# Mutating a minibinder against a catechol 2,3-dioxygenase-like enzyme

The target is a catechol 2,3-dioxygenase-like lactoylglutathione lyase family enzyme from Betaproteobacteria.

Target sequence: MNPLSASSVTCMLPVKDLDRARRFYEDALGLEPLGAKPDGKFIYRCGGTELALFPKPEGTKAEHTAVSFRVDHISESVAALKKRGVRFADYDFPGLKTVEHVCVLGSEKAAWFEDPEGNILCLHEDIA

Starting binder: PSKKRLIVFVEDDDGIEEEEVEFDEGETLADLMKKVKGRRIVAIAEFDENDNPKVYEIPPWLWI

This is the structural model for those sequences.
């Protein structure tokens, strides 16, 4: 009926140092590892999707948010991740101000951080 | 409780253009993007009561 509507998605992230990246995604973010694939990718379960790290010596050149994690209580998630060593960005300009690292973007709250590989990541909470 | 004027610097095929917009306190970056028809905002200028400009360069990841 709809070719991909029942298909799950795998998010693909380049990393320069797979061991360093794994420590971040496992120890800081707490993701559940699913294991390595024969081609060298390392896979995590993230809710109803998968996140794959793949080695790339030059890392990412992307300037956009690579992945945004949907959370129910963003301020609690920010606090928990800070205790595990995650550093959040702060902004203060017309149209975007972070308070305790969280800002409002129309229909959602958001908080930005990076992994050690230069991938730009985000948490978001939908505003009812 | 009044609107303020901003100069929004937007990027299109021909380079950087300036757009003057009215901005209400409480509006977001998403609201500003609507006012400039979804073009990429690269910088914003605001002016204090003495007309001194303050310019903010906008990181590209904040609007996608």
């Amino acid at each position: 009926m709809n070719p991909l509507s029942a298909s799950s998605v795998t998010c693909m992230l380049p990393v320069k140092d797979l061991d360093r990246a794994r420590r971040f995604y496992e120890d800081a973010l707490g993701l559940e590892p699913l294991g390595a694939k024969p081609d060298g990718k390392f896979i995590y379960r993230c809710g109803g999707t998968e996140l794959a790290l793949f080695p790339k010596p030059e890392g990412t050149k992307a300037e956009h948010t690579a992945v945004s994690f949907r959370v129910d209580h963003i301020s609690e998630s920010v606090a928990a991740l800070k205790k595990r060593g995650v550093r959040f960005a702060d902004y203060d300009f017309p149209g975007l101000k972070t308070v305790e690292h969280v800002c409002v973007l129309g229909s959602e709250k958001a908080a930005w951080f990076e992994d050690p590989e230069g991938n730009i990541l985000c948490l978001h909470e939908d505003i009812a | 409780p009044s609107k303020k004027r901003l100069i929004v610097f937007v990027e299109d095929d021909d380079g950087i253009e300036e757009e003057e917009v009215e901005f209400d306190e409480g509006e977001t970056l998403a609201d500003l993007m609507k006012k400039v028809k979804g073009r990429r905002i690269v910088a914003i200028a605001e002016f204090d009561e003495n007309d001194n400009p303050k310019v903010y360069e906008i990181p590209p990841w904040l609007w996608i």

All structures and binding outcomes here are computational estimates, with no measurements behind them.

## What do proline in place of binder Phe23, valine in place of Arg40 and tyrosine in place of Ile64 do?

Prediction: The modelled interface deteriorates relative to the starting binder, which serves as the reference. Phe23 rests against target Pro94 and Gly95, and losing that contact may be the cost. Position 40 has no lasting contact either way, and Tyr64, like isoleucine, only grazes target Thr65.

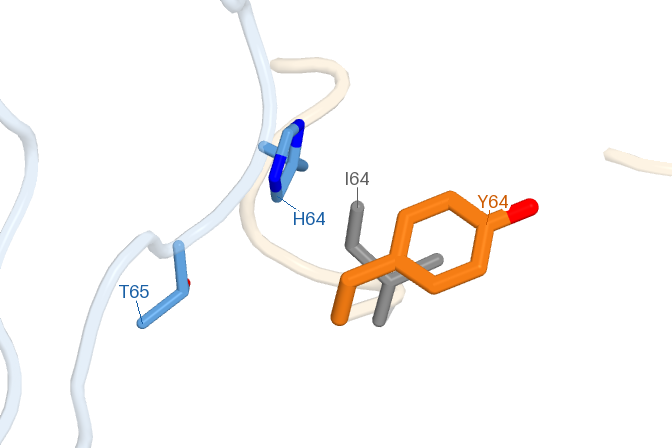
Tyrosine (orange) in place of binder Ile64 (gray), with target His64 and Thr65 (blue). In every panel, a dashed line is a polar contact in that particular model; a bond that most other predictions lack is treated as absent in the text.

## What about glutamine in place of Leu6 and aspartate in place of Glu46?

Prediction: Computed affinity is lower, with no reliable bound structure. Leu6 lies against target Pro94, which Glu46 brushes. Polar glutamine may be a poorer partner for that nonpolar ring.

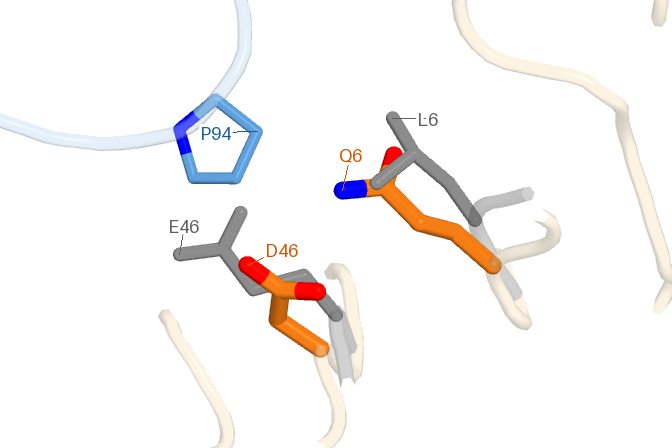
Glutamine in place of Leu6 and aspartate in place of Glu46, beside target Pro94.

## How do methionine in place of Phe23, threonine in place of Ile58 and methionine in place of Pro59 fare?

Prediction: The calculation disfavors this design and leaves its placement uncertain. Ile58 covers target Phe93, where threonine's hydroxyl may fit poorly, though the mutations near target Pro94 and Tyr91 could also contribute.

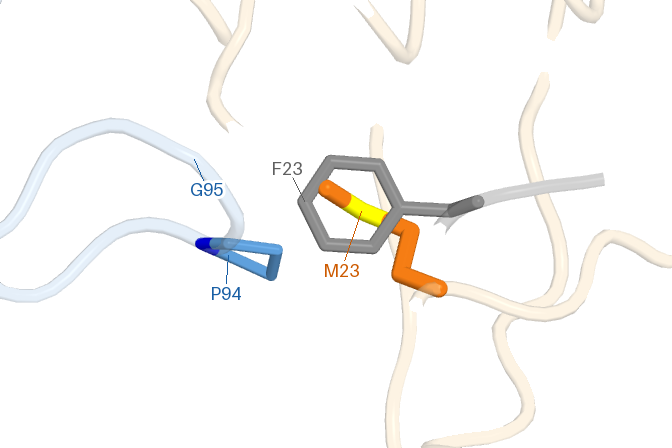
Methionine in place of Phe23, with target Pro94 and Gly95.

## What follows from methionine in place of Phe23, histidine in place of Trp61 and asparagine in place of Ile64?

Prediction: Computed affinity is about the same, so the reference stays. Like tryptophan, histidine touches target His64, Trp112 and Ile120 and hydrogen-bonds to Tyr91 and the Glu63 backbone, suggesting that a smaller ring suffices. Met23 still reaches target Pro94, and Asn64 meets target His64.

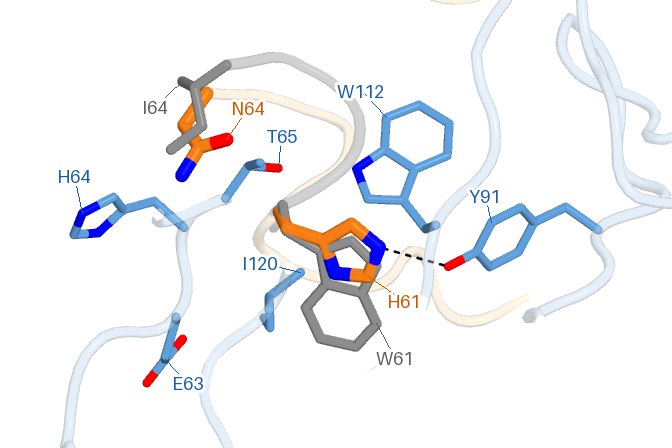
Histidine in place of Trp61 and asparagine in place of Ile64, with target His64, Tyr91 and Trp112.

## What happens with glutamate in place of Tyr56 and alanine in place of Pro59?

Prediction: This design comes out far behind in the calculation, without a dependable pose. Tyr56 lies on target Phe93 and Pro94, whereas Pro59 only skims target Tyr91. Trading an aromatic ring for a charge on that hydrophobic patch is the likelier cause.

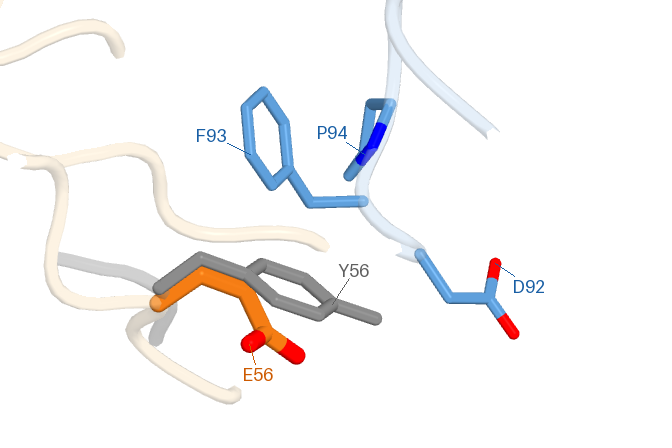
Glutamate in place of Tyr56, overlaid on the reference pose beside target Asp92, Phe93 and Pro94.

## What about valine in place of Glu27 and aspartate in place of Leu62?

Prediction: The pair is expected to diminish binding, and the pose is unresolved. Glu27 hardly reaches the target, but Leu62 nestles among target Tyr91, Phe93, Leu96 and Trp112, where burying a carboxylate is probably costly.

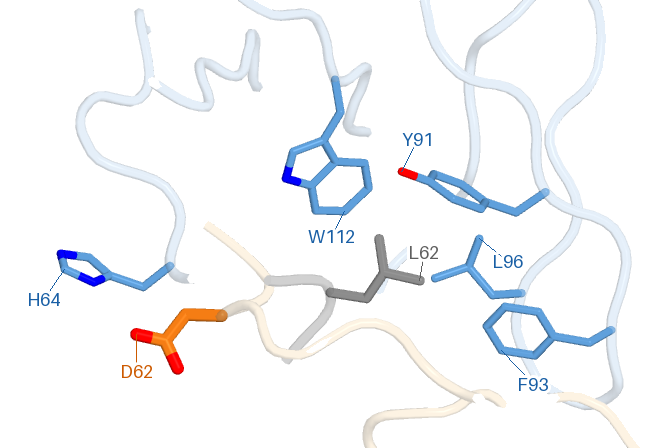
Aspartate in place of Leu62, overlaid on the reference pose among target Tyr91, Phe93, Leu96 and Trp112.

## How do histidine in place of Leu29 and threonine in place of Ile58 fare?

Prediction: Modelled affinity is lower, and the new contacts are uncertain. Leu29 in the binder's helix and Ile58 in its loop both touch target Phe93, so making that ring's neighbors more polar may explain the decline.

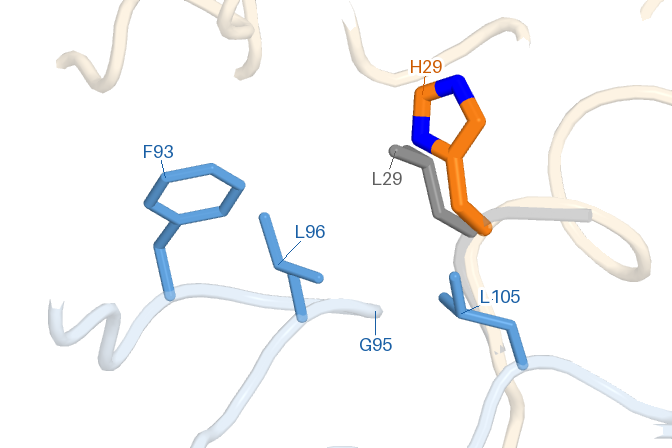
Histidine in place of Leu29, with target Phe93, Gly95, Leu96 and Leu105.

## What does tryptophan in place of Ile58 do?

Prediction: This single mutation is disfavored by the calculation, which finds no convincing pose. Isoleucine fits against target Phe93, and the much larger indole, although hydrophobic, may lack room there.

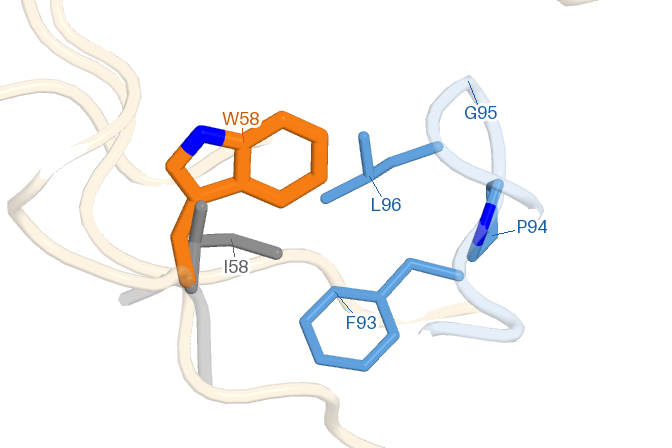
Tryptophan in place of Ile58, beside target Phe93 through Leu96.

## What does valine in place of Ala30 do?

Prediction: The modelled interface improves, and this design becomes the reference. Alanine makes no lasting contact, while valine reaches from the helix to target Leu105. Its two extra methyl groups plausibly extend the hydrophobic interface onto that strand.

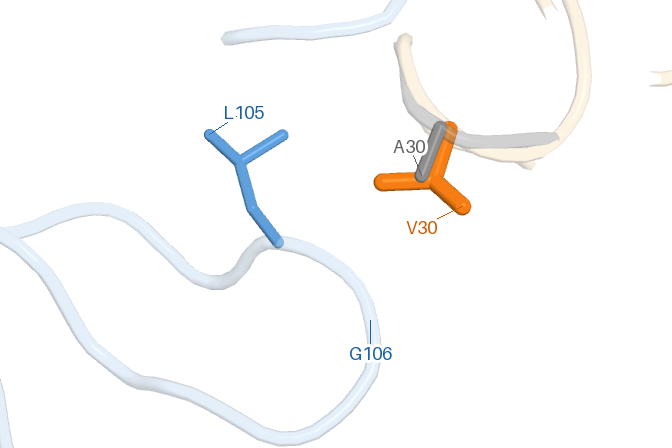
Valine in place of Ala30, with target Leu105 and Gly106.

## What happens with alanine in place of Val10 and valine in place of Leu62?

Prediction: Expected binding is essentially unchanged, and neither mutation is kept. Val62 retains target Leu96 and Trp112 but loses Tyr91 and Phe93. New helix contacts with target Gly95, Leu96 and Gly106 may compensate. Position 10 stays out of the interface.

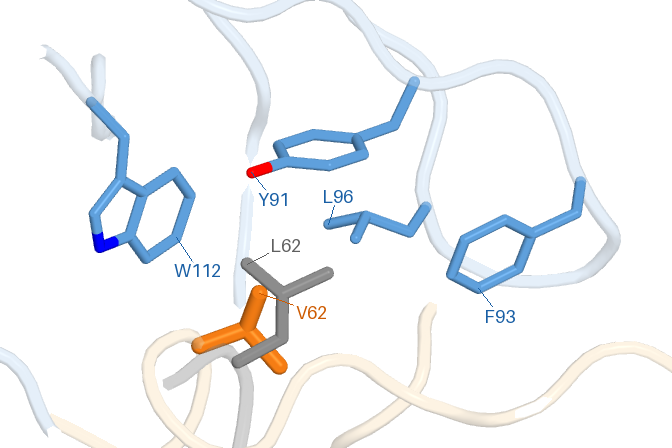
Valine in place of Leu62, among target Tyr91, Phe93, Leu96 and Trp112.

## What about phenylalanine in place of Glu46, leucine in place of Tyr56 and tyrosine in place of Pro60?

Prediction: The modelled interface deteriorates. Phe46 settles on target Pro94 as Leu56 lets go of it, and position 60 shifts from target Glu63 to His64. Indirect losses may matter: Ile58 leaves target Phe93, and target Tyr91 loses both its Leu62 contact and its hydrogen bond with Trp61.

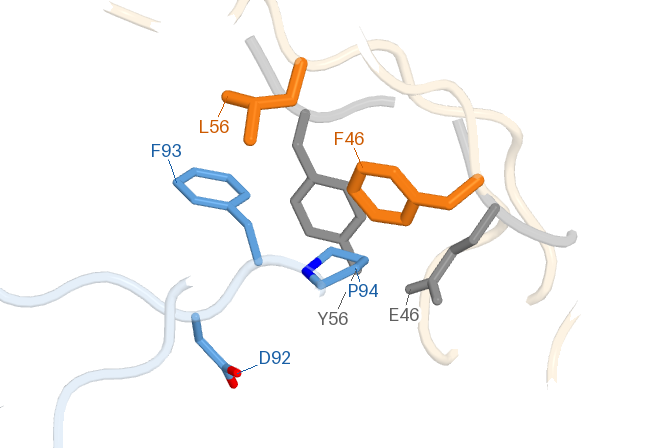
Leucine in place of Tyr56 and phenylalanine in place of Glu46, with target Phe93 and Pro94.

## How do aspartate in place of Leu32 and leucine in place of Ile44 fare?

Prediction: Computed affinity is much lower, with no trustworthy pose. Ile44 presses on target Pro94, which Leu32 only grazes. A charge at 32 might unsettle the binder's own packing, but the altered branching at 44 could also be responsible.

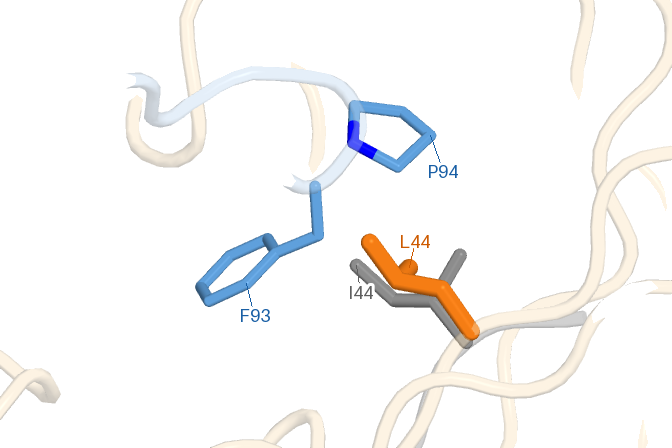
Leucine in place of Ile44, beside target Phe93 and Pro94.

## What follows from aspartate in place of Thr28 and histidine in place of Trp61?

Prediction: The pair is expected to boost binding, and both join the reference. Where threonine only brushes the target, Asp28 hydrogen-bonds to the backbone of target Gly106, which Val30 now also touches. His61 preserves most of tryptophan's contacts. The new bond is a plausible source of the gain, though it is not tested alone.

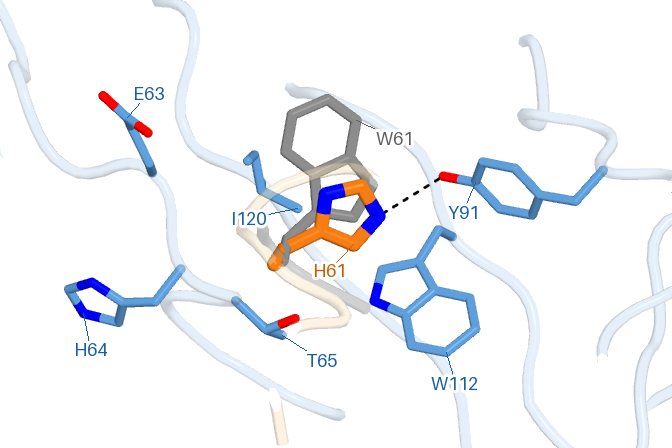
Histidine in place of Trp61, with target His64, Tyr91, Trp112 and Ile120.

## What do methionine in place of Tyr56 and glutamate in place of His61 do?

Prediction: The calculation strongly disfavors them. Met56 still covers target Phe93 and Pro94. Glu61 holds target Glu63 and Ile120 but loses His64, Trp112 and the Tyr91 hydrogen bond, suggesting that this aromatic pocket prefers a ring to a carboxylate.

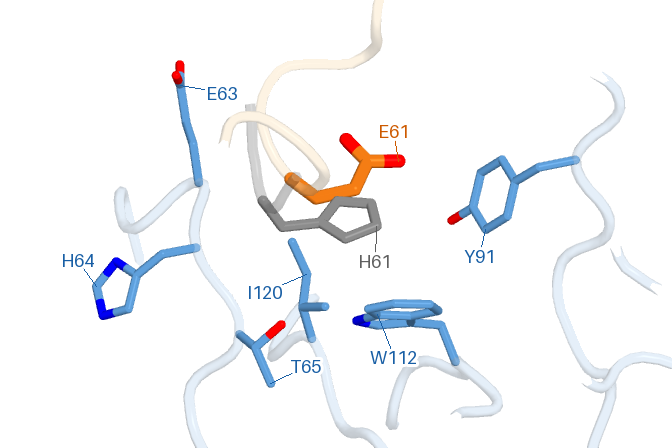
Glutamate in place of His61, with target Glu63, His64, Tyr91 and Trp112.

## What happens with arginine in place of Met33 and lysine in place of Pro60?

Prediction: Computed affinity is higher, and both mutations carry forward. Lys60 keeps proline's contact with target Glu63 and adds a salt bridge, while Pro59 gains target Phe93. Charge pairing is the likeliest explanation, since neither residue at 33 steadily engages the target.

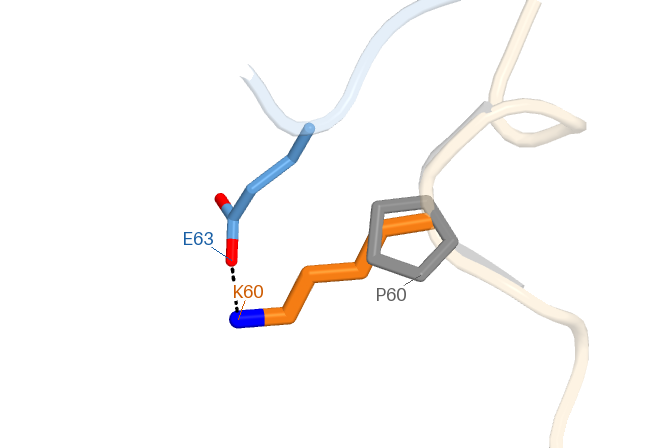
Lysine in place of Pro60, beside target Glu63.

## What about proline in place of Asp28, lysine in place of Tyr56 and alanine in place of Leu62?

Prediction: Expected affinity is far lower, and no clear pose emerges. The design removes the carboxylate beside target Gly106, puts a charge by target Phe93 and Pro94, and shrinks the side chain facing target Leu96 and Trp112. Any of these could contribute.

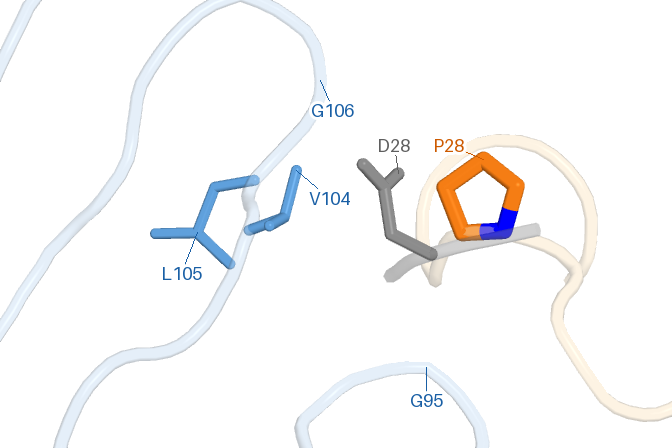
Proline in place of Asp28, with target Val104, Leu105 and Gly106.

## How do serine in place of Pro1, valine in place of Ile58 and valine in place of Leu62 fare?

Prediction: This design comes out ahead in the calculation and becomes the reference. Val58 keeps target Phe93, Val62 keeps target Leu96 and Trp112 but loses Tyr91, and position 1 remains uninvolved. Smaller side chains may let the binder settle differently: Leu29 gains packing against target Gly95, Ile44 reaches target Phe93, and the His61 backbone bonds to target Thr65. No single mutation can be credited.

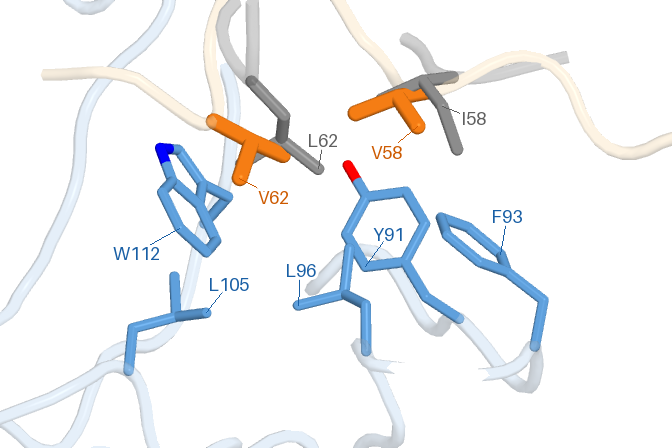
Valine in place of both Ile58 and Leu62, with target Phe93, Leu96 and Trp112.

## What do glutamate in place of Asp28 and glutamine in place of Ile44 do?

Prediction: The modelled interface deteriorates sharply, despite new contacts from binder Trp63. Glu28 still bonds to target Gly106, but its extra length may displace the helix, which loses target Leu105 and Gly106. Gln44 gives up target Phe93 and bonds to the Pro94 backbone, possibly a poor exchange for hydrophobic packing.

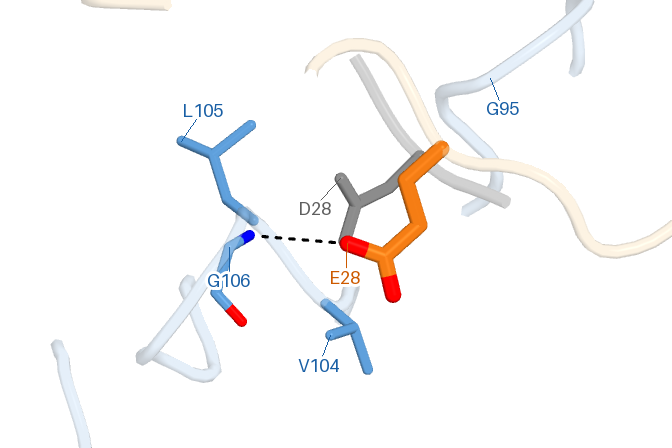
Glutamate in place of Asp28, with target Val104, Leu105 and Gly106.

## Which design is best overall?

The best design carries Ser1, Asp28, Val30, Arg33, Val58, Lys60, His61 and Val62. Its predicted affinity is far higher than the starting binder's, and its interface is modelled with confidence.

Final binder: SSKKRLIVFVEDDDGIEEEEVEFDEGEDLVDLRKKVKGRRIVAIAEFDENDNPKVYEVPKHVWI

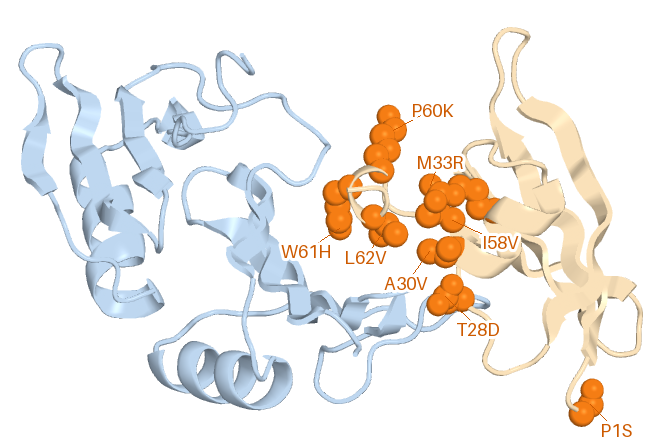
The final complex, with the target pale blue, the binder pale orange and mutated side chains as orange spheres.

## What does this target want from a binder?

The predictions favor hydrophobic cover for target Phe93 through Leu96, supplied by binder Leu6, Phe23, Leu29, Ile44, Tyr56 and compact aliphatic residues at 58 and 62. Beside target Leu105 and Gly106, they favor valine at 30 and a short hydrogen-bond acceptor, aspartate, at 28. Position 61 suits a hydrogen-bonding ring, histidine or tryptophan, among target His64, Tyr91, Trp112 and Ile120, while lysine at 60 complements target Glu63.

The calculation disfavors tryptophan at 58. It also disfavors designs with charges at 32, 56 or 62, glutamate at 61, polar residues at 6, 29, 44 or 58, or proline or glutamate at 28, although these cautions all come from combined mutations.